# Shaping a nanobody against a DUF317 domain-containing protein

The nanobody covers a largely helical surface of a DUF317 domain-containing protein from Catenulisporales, where exposed leucine, tryptophan and methionine side chains lie among charged residues. All structures and binding effects described here are inferred by computation rather than observed.

Target sequence: MNTPSNTKSDHQPYIELVRLALQLKDIHPGATVPSLGGLRAAAITVLPPDADFEDAWHPTFADASRVELRWNEEDGWTLAAFPQDLSNGPTIWRRGFGVLLTPEEVATWLDLLLTMPSASASRDDGPYRSHQQTDRAFEADLAVYSR

Starting nanobody: QVQLQESGGGLVQAGGSLRLSCAASGRILGFPFLGWYRQAPGKEREFVATIILETDTKYADSVKGRFTISRDNAKNTVYLQMNSLKPEDTAVYYCAAVLRARRRYGYDEEELYQYWGQGTQVTVSS

A model of the two together, with the target as the first chain:
Amino acid sequence: MNTPSNTKSDHQPYIELVRLALQLKDIHPGATVPSLGGLRAAAITVLPPDADFEDAWHPTFADASRVELRWNEEDGWTLAAFPQDLSNGPTIWRRGFGVLLTPEEVATWLDLLLTMPSASASRDDGPYRSHQQTDRAFEADLAVYSR
Amino acid sequence: QVQLQESGGGLVQAGGSLRLSCAASGRILGFPFLGWYRQAPGKEREFVATIILETDTKYADSVKGRFTISRDNAKNTVYLQMNSLKPEDTAVYYCAAVLRARRRYGYDEEELYQYWGQGTQVTVSS
């Protein structure tokens, strides 16, 4: 237990709580892609709402081929909208304010963006930390989400 | 089913200051917009200010530079600091919140806001 090591906390409990927060906002998360390699990351496909909500999603997202909510331990949360013409890259919105926003803060931001993307500025002020450096405070904060 | 309750209204002389509070019965982290409206006697209710997420603020032109909106998520409270008050600021002030943003309404349109408090009277005397 008290091993002096650089053991990294599992991020998956945090990601799952974000998924649950999305569902509480009636946002439908699809597949969650886990990390591969040394950088802790996740990507959550965001499924469109049922057809009875004409003003639920802004056209940027309603007309996209895929919408992904992404996280990594350096940059925090981003939203990507992939156009139907995949030869163009995705449009990216960056949440900002660090890497460990509460699940409710993430879900509130996503809900706002999906309907009114111009209401909140994309913040390109990261990265906030490096996965190559020991960060005991981050590990402790992330571990709070583990049961 | 969030309930909002305003407080801090009262009588104040022109040039004075007053701070309104709006306490929410639930967590305000889930509300992308929290705002204030006011209604003077014989007039329609009008937009005063809104805070979007953490720090993005919008104000009616008539209050810009004099009023400041803020939120304290730990206390589930929204504030309106009102400085340099004028008799024209006399009104009932209402706290309002949005749970789900709707694309067809702007941040200053009443129809965007889904939850409303009962109001607090602000009276500015000459």

Numbering runs sequentially along each chain, without an antibody scheme. Initially, the binder's three loops, CDR1, CDR2 and CDR3, meet around target Leu112. CDR1 also reaches target Glu104, while CDR3 pairs with target Asp26, Asp55 and Asp111. Each step mutates the parent, meaning the best binder so far, and is compared with it.

## The arginines of CDR3 and the neighboring loops

The first step mutates arginine 103 to glutamine. Predicted target engagement is comparable to that of the parent, which stays in place. Arginine hydrogen-bonds to the backbone of target Trp57 and rests against Pro59, whereas glutamine makes no lasting contact, suggesting that those interactions contribute little.

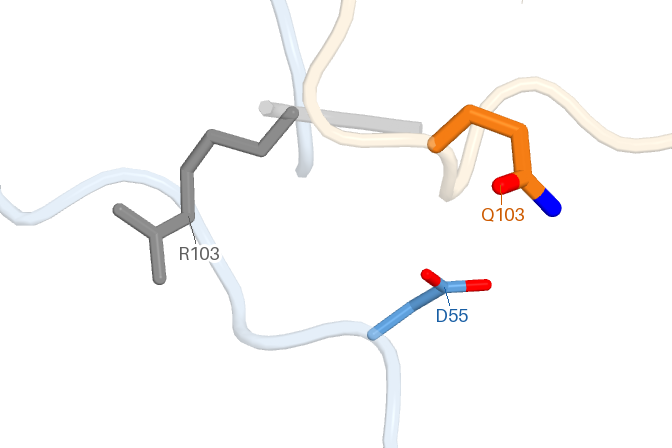
Arginine 103 to glutamine near target Asp55, with the old side chain gray, the new one orange and target residues blue. The close-ups each come from a single predicted structure, whose polar contacts are dashed; the discussion ignores those that don't recur across predictions.

Next come phenylalanine 31 to tryptophan, proline 32 to methionine and arginine 100 to glutamate. This variant is predicted to be a far worse binder, and it cannot be placed reliably. In the parent, Phe31 grazes target Thr108, Pro32 sits against target Thr108 and Leu112, and Arg100 forms salt bridges with target Asp26 and Asp111. Glutamate could repel both aspartates, although the combination leaves the cause unresolved.

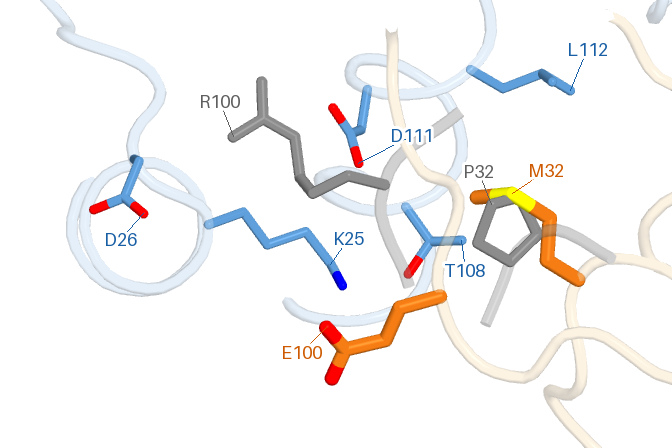
Proline 32 to methionine and arginine 100 to glutamate, with target Asp26, Thr108, Asp111 and Leu112.

The sequence containing aspartate 56 to leucine and arginine 104 to lysine is predicted to bind more loosely and is dropped. Leucine packs against target Ala119, which aspartate only brushes, but lysine gives up the salt bridge to target Asp55. The binder also shifts, and its Arg27 switches from target Glu104 to Glu105, while its Leu29 loses a backbone hydrogen bond to target Thr108.

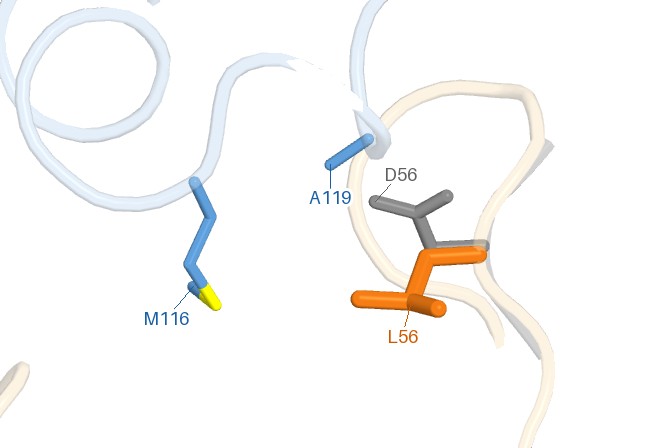
Aspartate 56 to leucine, with target Met116 and Ala119.

## CDR1 and the helix beneath the loops

With leucine 29 changed to serine and glycine 30 to lysine, the nanobody is expected to bind more strongly, and it becomes the parent. Serine replaces leucine's packing against target Glu104 and Glu105 with a hydrogen bond to Glu104. Lysine lies against that same glutamate, replacing glycine's backbone bond to it. Backbone bonds to target Thr108 and Lys25 persist. Polar and basic groups plausibly suit this acidic patch, though neither mutation is tested alone.

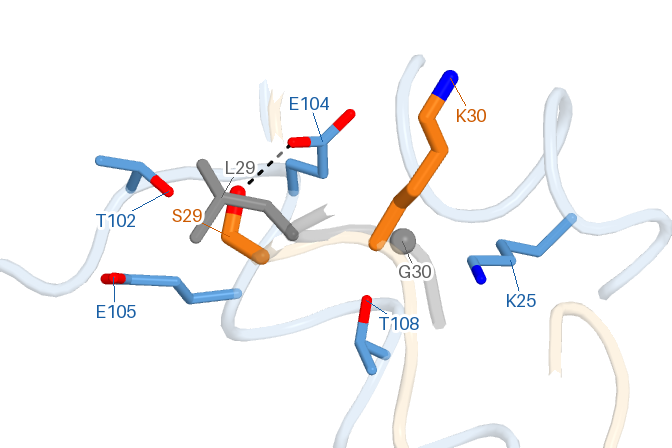
Leucine 29 to serine and glycine 30 to lysine, with target Lys25, Glu104, Glu105 and Thr108.

The next step combines lysine 30 to serine, phenylalanine 33 to isoleucine and aspartate 56 to asparagine. Computed engagement is about the same, so the parent is retained. Serine trades packing on target Glu104 for a hydrogen bond, and isoleucine keeps target Leu112 but loses Met116. In this parent, Asp56 bonds to target Ser120, Ala121 and Arg123; asparagine instead bonds to the target's Ala119 backbone. Gains and losses may cancel.

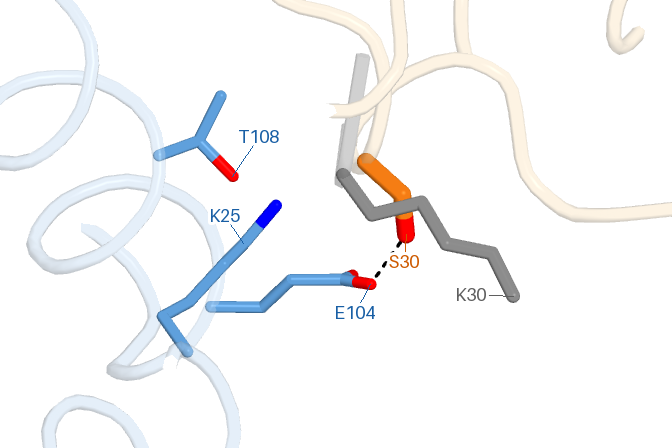
Lysine 30 to serine, with target Lys25, Glu104 and Thr108.

The variant with lysine 30 to arginine, leucine 53 to phenylalanine and arginine 103 to valine is modelled as a much poorer binder, with no dependable placement. The parent's Leu53 nestles against target Trp109 and Leu112, where a rigid ring might not fit. Disturbing Lys30's contact with target Glu104, or Arg103's with target His58, Pro59 and Thr115, could also contribute.

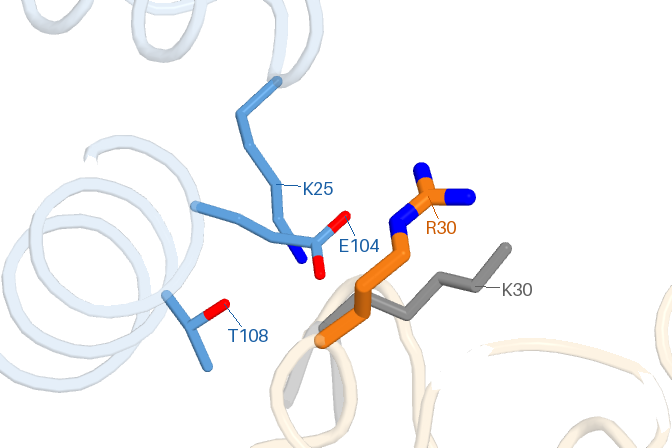
Lysine 30 to arginine, with target Lys25, Glu104 and Thr108.

## Around target Asp111 and Leu112

The sequence carrying alanine 101 to serine is predicted to bind more tightly and becomes the parent. Alanine touches only target Leu112. Serine keeps that contact, adds packing and a backbone hydrogen bond with target Asp111, and hydrogen-bonds to Thr115. Binder Ile52 and Leu53 gain packing too. A small hydroxyl appears to satisfy the polar rim of this hydrophobic patch without crowding it.

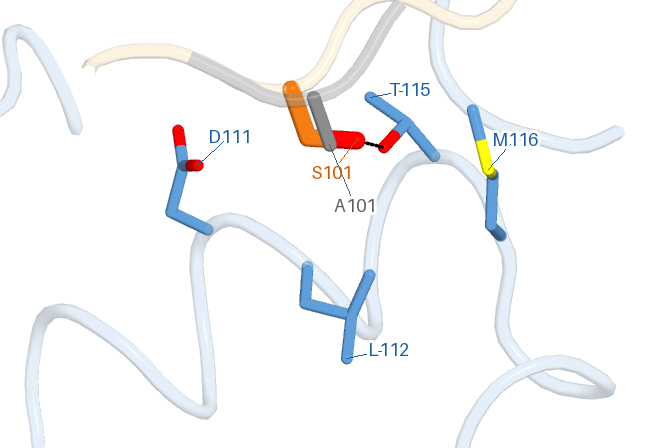
Alanine 101 to serine, with target Asp111, Leu112 and Thr115.

If arginine 100 is mutated to leucine, the nanobody is expected to bind far less strongly. Arginine lies against target Lys25 and Asp26, bonding to the backbone of the first and forming a salt bridge with the second. Leucine merely skims target Asp111, probably because it lacks the necessary reach, charge and hydrogen-bond donors.

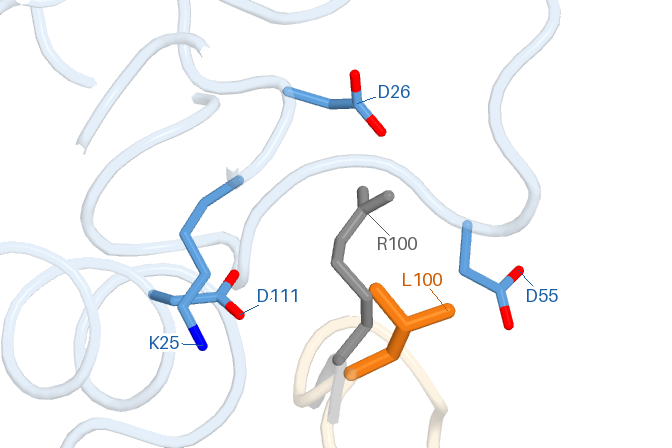
Arginine 100 to leucine, with target Lys25, Asp26 and Asp111.

The effect of isoleucine 52 to threonine on predicted engagement is a large reduction. Isoleucine spans target Leu112 and Ala119, while the variant has no trustworthy bound arrangement. The smaller, more polar threonine presumably covers this nonpolar surface poorly.

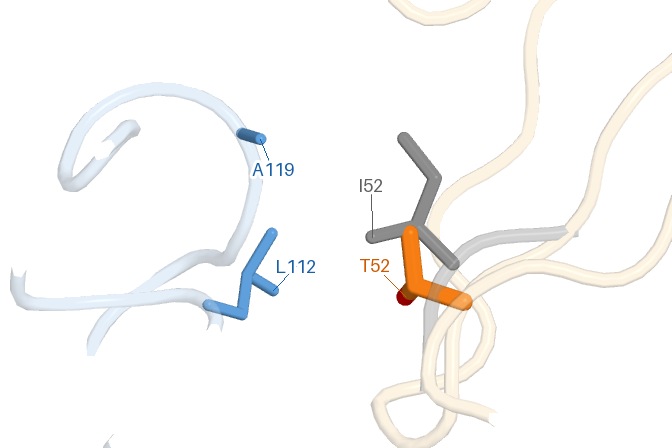
Isoleucine 52 to threonine, with target Leu112 and Ala119.

Another step joins arginine 27 to asparagine, arginine 100 to threonine and glycine 106 to methionine. The variant is computed to be a far worse binder than the parent. Methionine gains packing on target Met116 and threonine hydrogen-bonds to target Asp111, but the salt bridges to target Glu104 and Asp26 disappear. The new contacts apparently cannot make up for the losses.

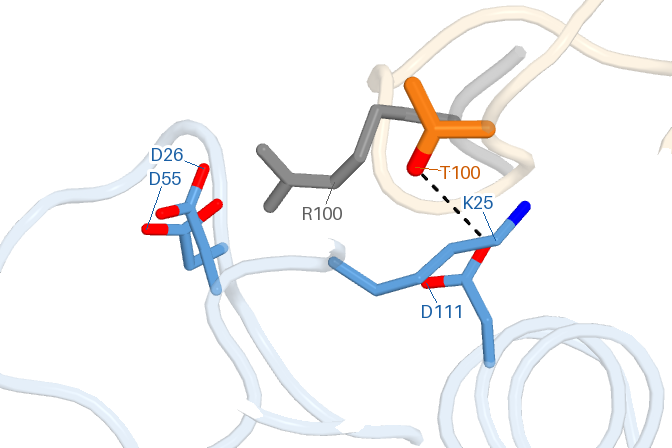
Arginine 100 to threonine, with target Lys25, Asp26 and Asp111.

## The flanks of the site and the CDR2 surface

The sequence containing threonine 55 to valine, valine 98 to alanine and arginine 103 to tyrosine is predicted to bind more tightly, and all three mutations carry forward. Valine settles against target Phe97, which threonine hardly reaches, while position 98 makes no stable contact either way. Where arginine touches only target Pro59, tyrosine covers Ala56, Trp57, His58, Pro59 and Thr115. Binder Tyr107 also gains target Met116. Broader packing is a likely explanation, but this step cannot divide the credit.

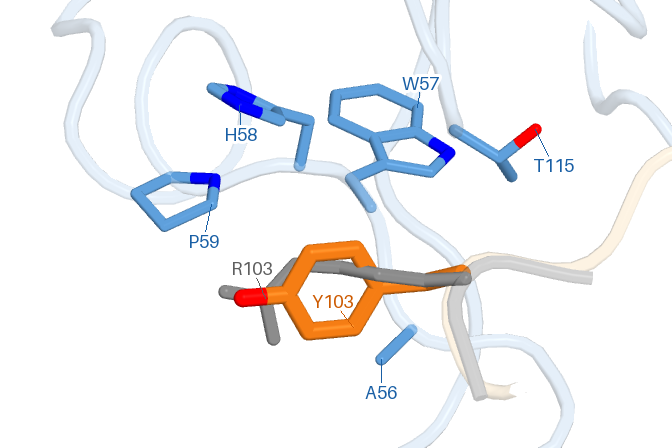
Arginine 103 to tyrosine, with target Ala56, Trp57, His58, Pro59 and Thr115.

With serine 29 mutated to lysine, the nanobody is expected to bind much less strongly. The hydrogen bonds to target Glu104 and Thr108 vanish, and lysine finds no steady partner. Binder Arg27 and Lys30 lose their contacts as well. Despite its complementary charge, the long side chain seems to unsettle the loop.

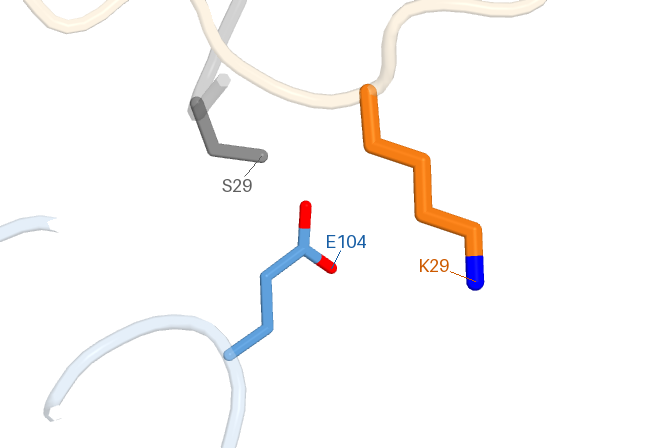
Serine 29 to lysine, with target Glu104.

Mutating tyrosine 103 to asparagine sharply reduces predicted engagement. The ring's packing is lost entirely, and binder Ile52, Leu53 and Asp56 each shed a contact, although others appear elsewhere. Glutamine here is tolerated in place of the original arginine, so the penalty probably reflects the loss of tyrosine's broad face more than any intolerance of amides.

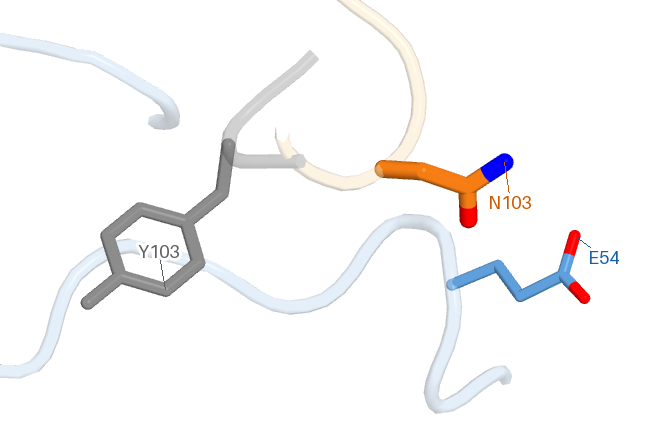
Tyrosine 103 to asparagine, with target Glu54.

The variant with arginine 27 to tyrosine and valine 55 to isoleucine is modelled as a worse binder than the parent. Isoleucine maintains contact with target Phe97, but tyrosine forfeits the salt bridge to target Glu104. Binder Ser29 loses its backbone bond to target Thr108, and binder Pro32 leaves target Leu112. These losses point toward CDR1 without isolating either mutation.

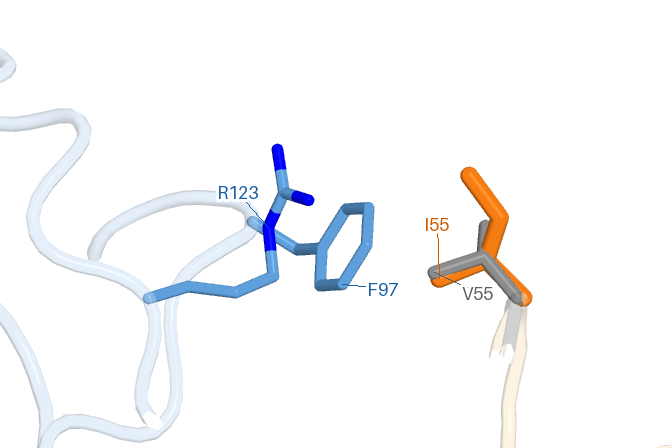
Valine 55 to isoleucine, with target Phe97 and Arg123.

The sequence carrying isoleucine 52 to asparagine is predicted to bind far more loosely, and its position on the target is uncertain. Like threonine, the polar amide seems a poor substitute for a hydrocarbon against target Leu112 and Ala119.

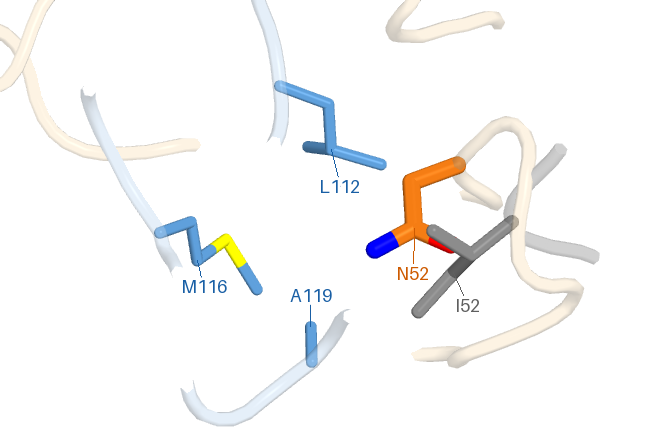
Isoleucine 52 to asparagine, with target Leu112, Met116 and Ala119.

## The whole interface

The best design carries leucine 29 to serine, glycine 30 to lysine, threonine 55 to valine, valine 98 to alanine, alanine 101 to serine and arginine 103 to tyrosine. It is predicted to bind far better than the starting nanobody, with a confidently modelled interface.

Final nanobody: QVQLQESGGGLVQAGGSLRLSCAASGRISKFPFLGWYRQAPGKEREFVATIILEVDTKYADSVKGRFTISRDNAKNTVYLQMNSLKPEDTAVYYCAAALRSRYRYGYDEEELYQYWGQGTQVTVSS

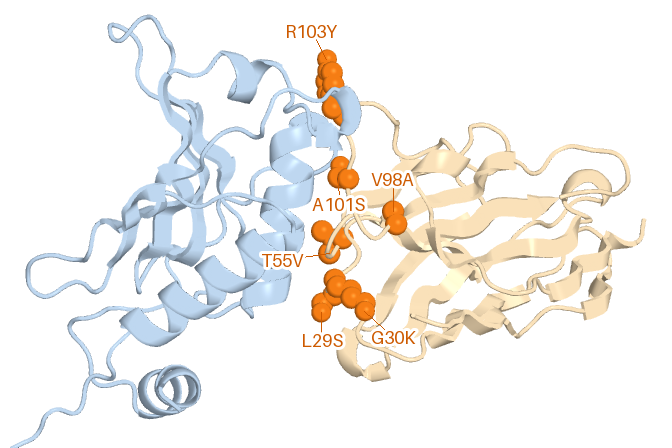
The final complex, with the target pale blue, the binder pale orange and side chains that differ from the start as orange spheres.

The predictions favor nonpolar cover around target Leu112, supplied by binder Pro32, Phe33, Ile52 and Leu53, with matched polar contacts alongside. Single mutations give the clearest support for five binder positions: a small hydrogen-bonding serine at both 29 and 101, hydrophobic isoleucine at 52, arginine at 100 facing target Asp26 and Asp111, and a broad tyrosine ring at 103. Support for binder Arg27 and Lys30 beside target Glu104, and for binder Val55 against target Phe97, comes only from combined mutations, and binder Ala98 may simply be a passenger.

The predictions disfavor polar replacements at binder position 52, removing the arginine at 100, lysine at 29 and trading the ring at 103 for a small amide. On this surface, a suitable charge or an extra contact appears to help only when the surrounding loops can stay seated.